The target is a DUF6455 family protein from Rhodobacterales.

Target sequence: MLTKFFERLDARAALVSQMADRVGVDFAENINRAPEVVGDYRAAVMRCTGCTEADRCATIDASVHEVPGYCRNKLLLDRLAVA

Starting nanobody, numbered sequentially along the chain: QVQLVESGGGLAKPGGSLRLSCVATGTDLRILGMGWYRQAPGKDRELVAEISSGGTINYADSVKGRFTISRDDAKNAVYLQMSDLKSEDTAVYYCNILGIDLSSPTRHIRFYWGQGTRVTVSS

This is the structural model for those sequences.
Amino acid sequence: MLTKFFERLDARAALVSQMADRVGVDFAENINRAPEVVGDYRAAVMRCTGCTEADRCATIDASVHEVPGYCRNKLLLDRLAVA
Amino acid sequence: QVQLVESGGGLAKPGGSLRLSCVATGTDLRILGMGWYRQAPGKDRELVAEISSGGTINYADSVKGRFTISRDDAKNAVYLQMSDLKSEDTAVYYCNILGIDLSSPTRHIRFYWGQGTRVTVSS
Repeated sequence: MLTKFFERLDARAALVSQMADRVGVDFAENINRAPEVVGDYRAAVMRCTGCTEADRCATIDASVHEVPGYCRNKLLLDRLAVA
Repeated sequence: QVQLVESGGGLAKPGGSLRLSCVATGTDLRILGMGWYRQAPGKDRELVAEISSGGTINYADSVKGRFTISRDDAKNAVYLQMSDLKSEDTAVYYCNILGIDLSSPTRHIRFYWGQGTRVTVSS
């Protein structure tokens, strides 16, 4: 029960990191510069745990450098990438 | 290994107070943020309060004005002072830390969770 929640959280955190990489966003580095970004990261992972597009997200070609429109984190990631 | 130890849960009456504590031990961890989540029976886990390494605090609307989060960096501890408790606050409360394990070759942010402490508010 609790173990399944933690496992899903870890898997979805990995997807968030992969998506961030597409637009050059490093959450650890952003948090280092602006600690308030911690809340953005927590929210991003939680949004991803509720997302039904994980298989689609996981199979995006490595040459893609934009966040797809179905991603619940597109607005956040596009904002962090402009900075 | 990172170990999070929660304490301070228990029984309270409506209008009462409890103070939850969580201490992180066992690793060379760069803490990016600390927080409290709760899960009531039959409901999804929800964020209650969070505090970043820089001191930025955020609360769920349902607890604003009643709960206060704080931390003690010397002890790697985070606290939740709960006041004006209501039956709706009945839940298992989980301590959470976002951190980077400095002994690991990867720089992946990890969620670290405690085992939970039960809070029951009943008349």

None of these binders has been made or tested, so every structure and binding effect is a prediction.

Trial 1 makes the swap N96→K in CDR3 of the starting nanobody, the initial template. N96 hydrogen-bonds to the target's R42. By the model, the variant is less likely to bind. It has no reliable pose, probably because lysine brings a positive charge up against the arginine.

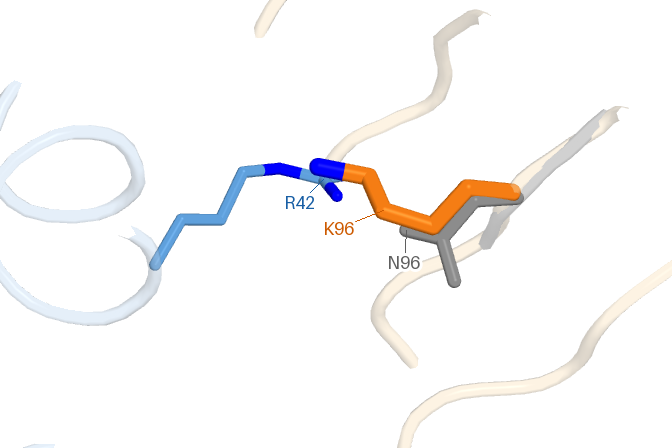
N96→K near the target's R42, with the variant laid onto the earlier pose, the old side chain gray, the new one orange and the target blue. Only one of the repeated predictions is pictured each time, with dashes for its possible hydrogen bonds; the text follows the consensus of the predictions, so the two can differ.

Trial 2 combines R30→L in CDR1, S52→V in CDR2 and H108→R in CDR3. R30 hydrogen-bonds to the target's N32, S52 rests against its P35 and V38, and H108 grazes its S17. The predicted chance of binding hardly moves. L30 finds no lasting partner, while V52 and R108 repeat the old contacts. The bond to N32 seems dispensable, though the swaps could mask one another.

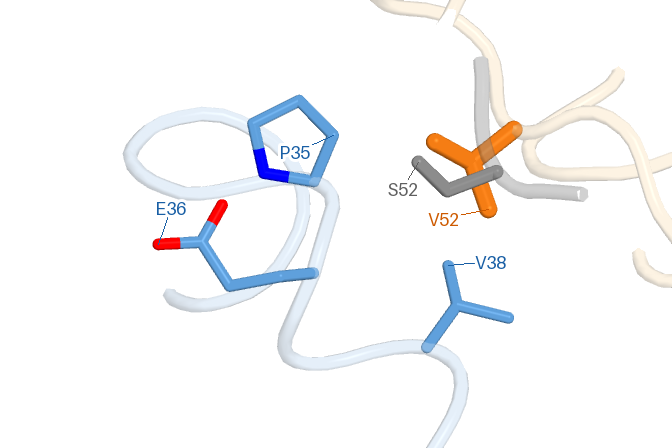
S52→V with the target's P35, E36 and V38.

Trial 3 tries S52→I alone, replacing the serine that lies against the target's P35 and V38. The model finds binding about as likely as before. Isoleucine meets the same residues, and the binder's L98 loses contact with the target's R42. In this pose, extra bulk apparently reaches nothing new.

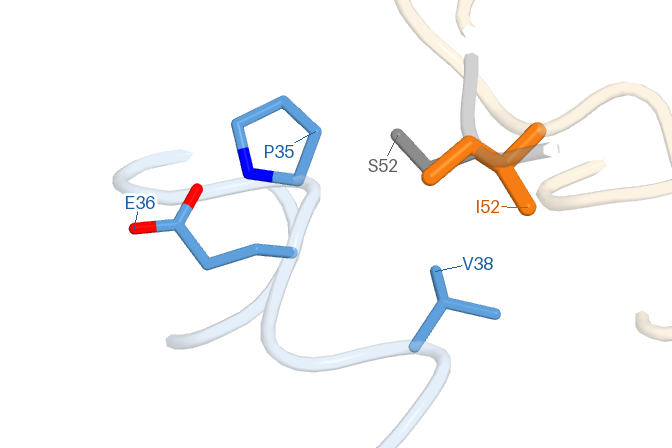
S52→I beside the target's P35, E36 and V38.

In trial 4, L98→A shortens a CDR3 side chain that presses on the target's Y41 and R42. The modelled likelihood of binding stays about level. Alanine only brushes the target's V38 and R42, and the binder's S52 leaves V38, so the leucine's packing probably contributes little.

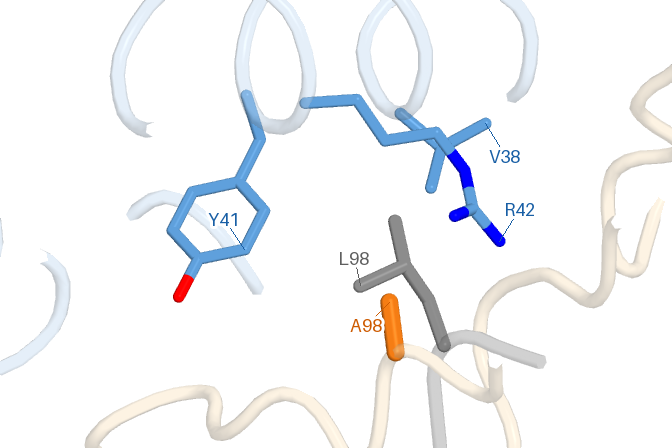
L98→A with the target's V38, Y41 and R42.

Trial 5 makes E50→S in CDR2, where the glutamate forms a salt bridge with the target's R42. The variant is about as likely to bind as the template, by the model. Serine has no consistent contact with the target. The salt bridge appears optional, perhaps because the binder's Y37 and N96 also offer R42 hydrogen bonds.

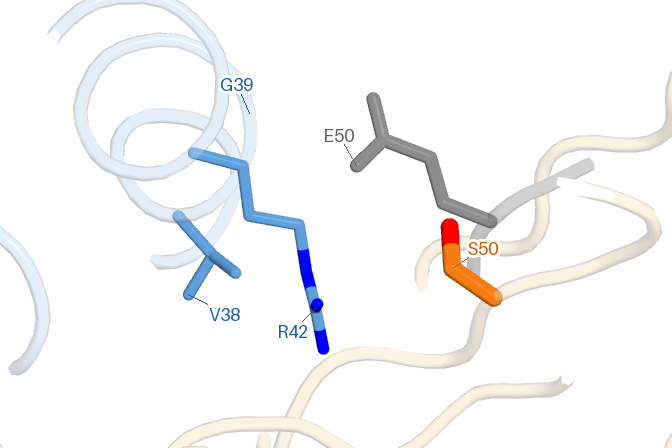
E50→S with the target's V38, G39 and R42.

Trial 6 replaces the same salt-bridging glutamate through E50→R. The model rates this variant less likely to bind and cannot place it with confidence. A neutral residue is tolerated here, so the likely trouble is a long, positive side chain facing the target's R42.

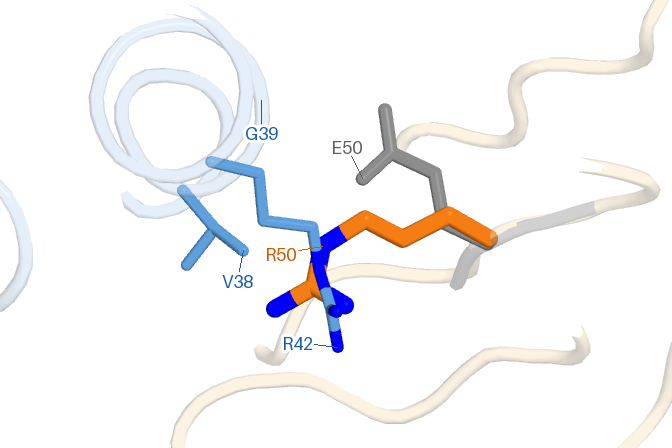
E50→R, laid onto the earlier pose, near the target's V38, G39 and R42.

Trial 7 tests G54→N at a CDR2 glycine that only skims the target's P35. The predicted odds of binding are essentially unchanged. Asparagine does settle against P35, but this contact may be too peripheral to matter.

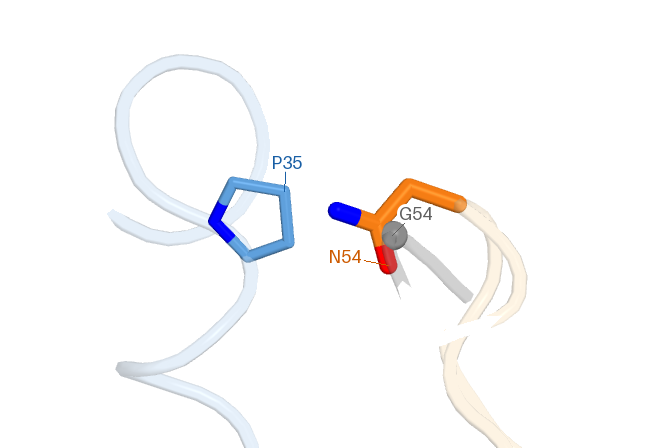
G54→N next to the target's P35.

Trial 8 makes L98→T, at the leucine lying on the target's Y41 and R42. By the model, the design is more likely to bind, and it becomes the template. Threonine touches the target's V38, Y41 and R42 and hydrogen-bonds to R42. The binder's framework residues R45 and W113 reach the target's M46, while its S52 and F111 lose V38 and Y41, respectively. The hydroxyl is the likely advantage, since neither leucine nor alanine can offer R42 such a partner.

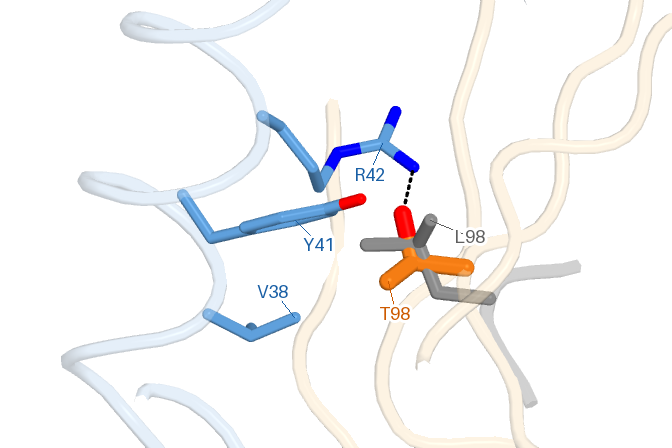
L98→T with the target's V38, Y41 and R42.

Trial 9 brings together G33→F in CDR1, E50→Q in CDR2 and F111→W in CDR3. G33 is in faint contact with the target's V38 and R42, E50 pairs with R42, and F111 lies on its L9, R42, V45 and M46. Binding becomes more likely in the model, and all three swaps enter the template.

The pose shifts. F33 covers the target's V38, Y41 and R42, and Q50 hydrogen-bonds to R42. W111 sits against the target's D10, Y41, R42 and V45, with a hydrogen bond to Y41 and a backbone one to D10. Elsewhere, the binder's R110 reaches the target's D10, its L32 moves from I31 to A28, and its R30 lets go of N32. The larger rings may fill the space around Y41 and R42 better, but this trial cannot credit any single swap.

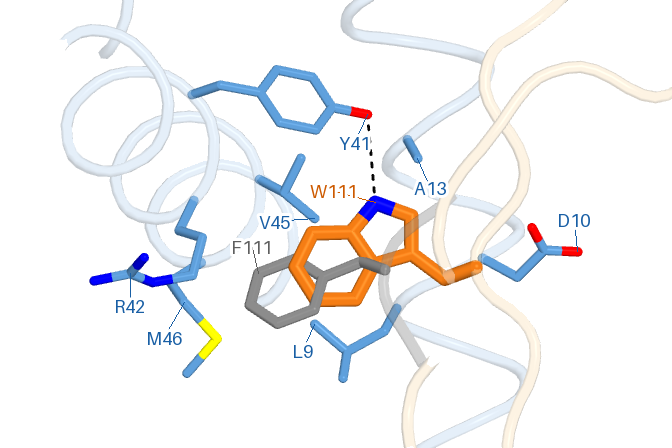
F111→W among the target's L9, D10, A13, Y41, R42, V45 and M46.

Trial 10 introduces I109→P in CDR3, where the isoleucine now leans on the target's Y41. The model judges the variant more likely to bind, so P109 is carried forward. Proline keeps that packing and adds a backbone hydrogen bond to Y41, while the binder's H108 gains a hydrogen bond to the target's D21. Proline restricts the backbone and may hold the loop in a shape that suits both bonds.

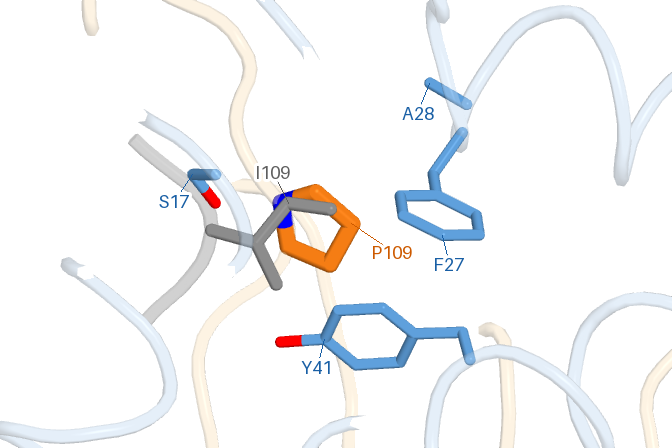
I109→P with the target's S17, F27, A28 and Y41.

Trial 11 makes W111→Y. In the template, the tryptophan contacts the target's L9, Y41, R42, V45 and M46 and hydrogen-bonds to Y41. The result is far less likely to bind, by the model. No dependable pose emerges. Tyrosine's single ring probably cannot span this largely nonpolar patch or reproduce the bond to Y41.

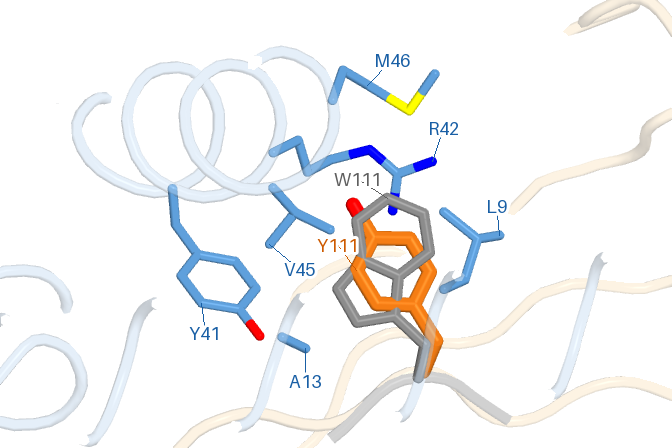
W111→Y with the target's L9, A13, Y41, R42, V45 and M46.

In trial 12, S53→R lengthens a CDR2 residue that lightly touches the target's I31, P35 and V38. The modelled chance of binding falls. Arginine forms a hydrogen bond to the target's N32, so the contacts do not explain the loss.

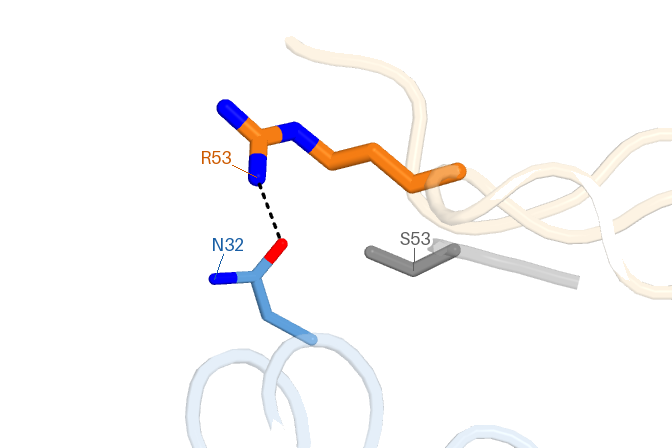
S53→R near the target's N32, with the old binder laid onto the new pose.

Trial 13 tries F33→Y on the ring that rests against the target's R42. The model sees binding as neither more nor less likely. Tyrosine keeps the packing and adds a hydrogen bond to R42, which suggests that the ring matters more than the hydroxyl.

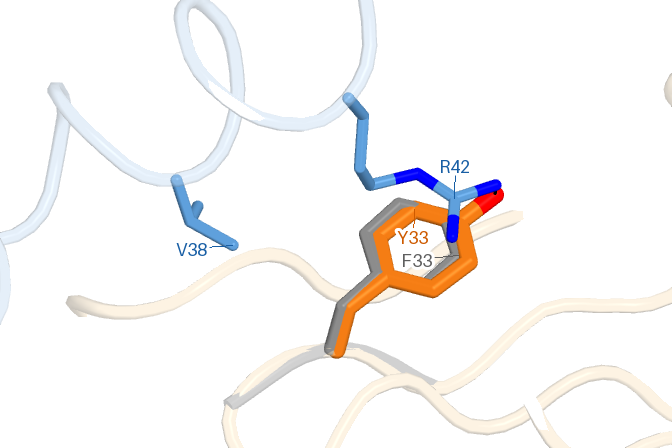
F33→Y with the target's V38 and R42.

Trial 14 returns to S52→I, with the serine now only just reaching the target's V38. This design is more likely to bind, by the model, and takes over as the template. Isoleucine packs against the target's P35, E36 and V38. The same swap made no difference in trial 3, when serine already met P35 and V38. The intervening changes seem to have opened a gap that the larger side chain fills.

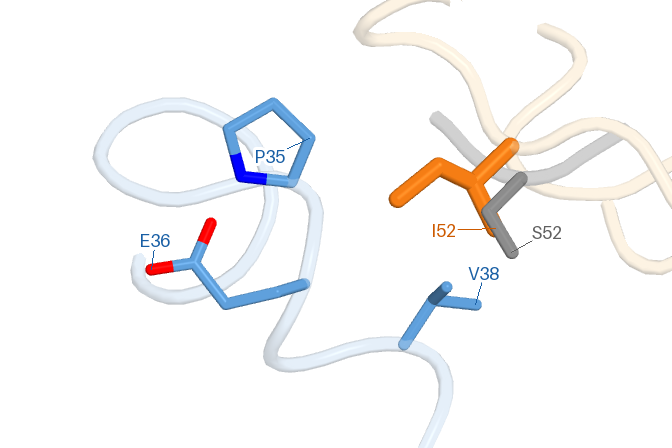
S52→I against the target's P35, E36 and V38.

Trial 15 repeats W111→Y on the new template, where tryptophan still lies on the target's L9, Y41, R42, V45 and M46 and bonds to Y41. The model makes binding much less likely. The pose moves, and tyrosine touches the target's L9, A13 and V45, without the bond to Y41. The binder's I52 also loses the target's P35 and E36, and its N96 loses the bond to R42. Tryptophan thus appears to position the whole binder.

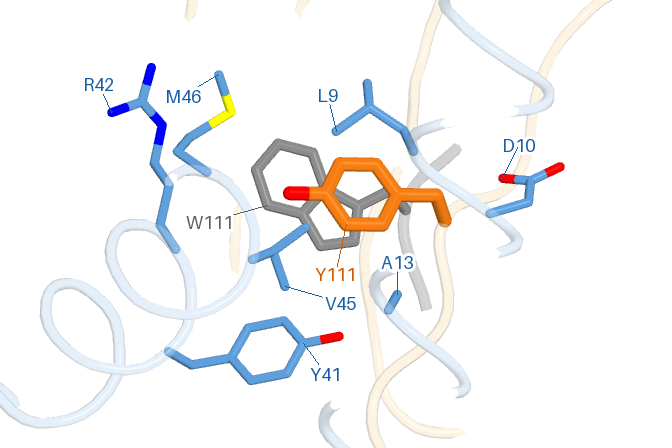
W111→Y with the target's L9, D10, A13, Y41, R42, V45 and M46.

Trial 16 combines F33→D, H108→R and P109→I. F33 sits on the target's R42, H108 touches its S17 and hydrogen-bonds to its D21, and P109 holds its Y41 through packing and a backbone bond. The predicted likelihood of binding drops sharply. The variant has no trustworthy pose. Losing the ring and altering the loop could both contribute, and their effects cannot be separated here.

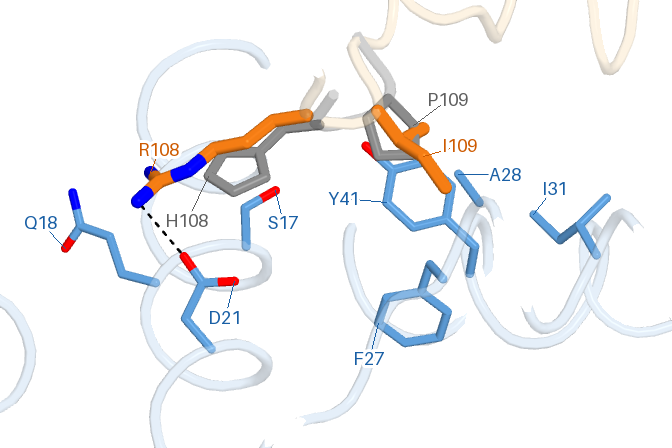
P109→I and H108→R with the target's S17, Q18, D21, F27, A28, I31 and Y41.

Trial 17 makes F33→G alone, restoring the starting residue in place of the ring on the target's R42. By the model, this variant is far less likely to bind. It cannot be placed reliably. Although the starting design manages with glycine, the present interface seems to depend on an aromatic ring here, consistent with tyrosine being tolerated.

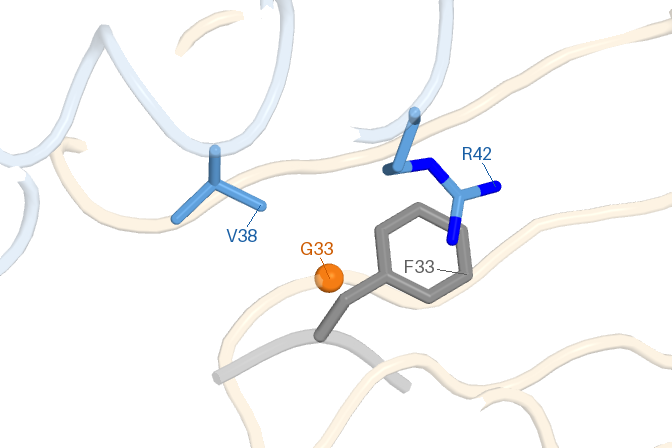
F33→G with the target's V38 and R42.

The best design is the template from trial 14, carrying G33→F, E50→Q, S52→I, L98→T, I109→P and F111→W. By the model, it is far more likely to bind than the starting nanobody, and its interface is predicted with confidence.

Final sequence: QVQLVESGGGLAKPGGSLRLSCVATGTDLRILFMGWYRQAPGKDRELVAQIISGGTINYADSVKGRFTISRDDAKNAVYLQMSDLKSEDTAVYYCNITGIDLSSPTRHPRWYWGQGTRVTVSS

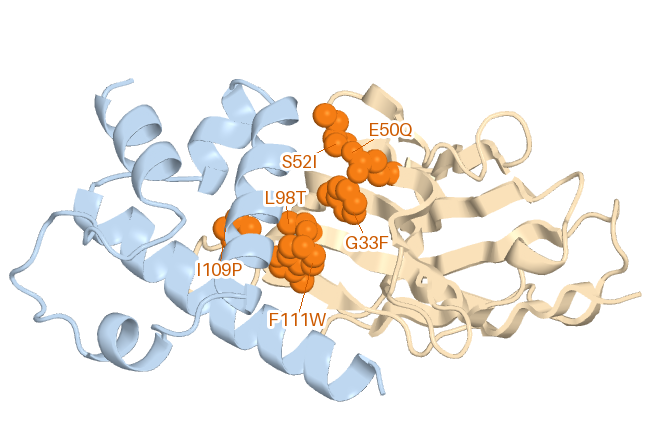
The whole final complex, with the target pale blue, the binder pale orange and the side chains that differ from the start as orange spheres.

The predictions favor a binder built around the target's helical residues Y41 and R42. R42 suits neutral hydrogen-bond partners, supplied by the binder's Y37, N96 and T98, and a phenylalanine or tyrosine ring at binder position 33. A salt bridge from position 50 appears unnecessary. Y41 is held by tryptophan at binder position 111, which also covers the target's L9, V45 and M46, and by proline at 109.

Around this core, the model favors isoleucine at binder position 52 against the target's P35, E36 and V38, once the other swaps are in place. The binder's H108 and R110 meet the target's acidic D21 and D10, and its framework residues Q39, R45, Y94 and W113 cover the nonpolar L2, F5, F6 and L9, though no trial isolates these contributions. The predictions argue against positive side chains facing R42 from binder positions 50 or 96, arginine at 53, tyrosine in place of W111, and removing the ring at 33.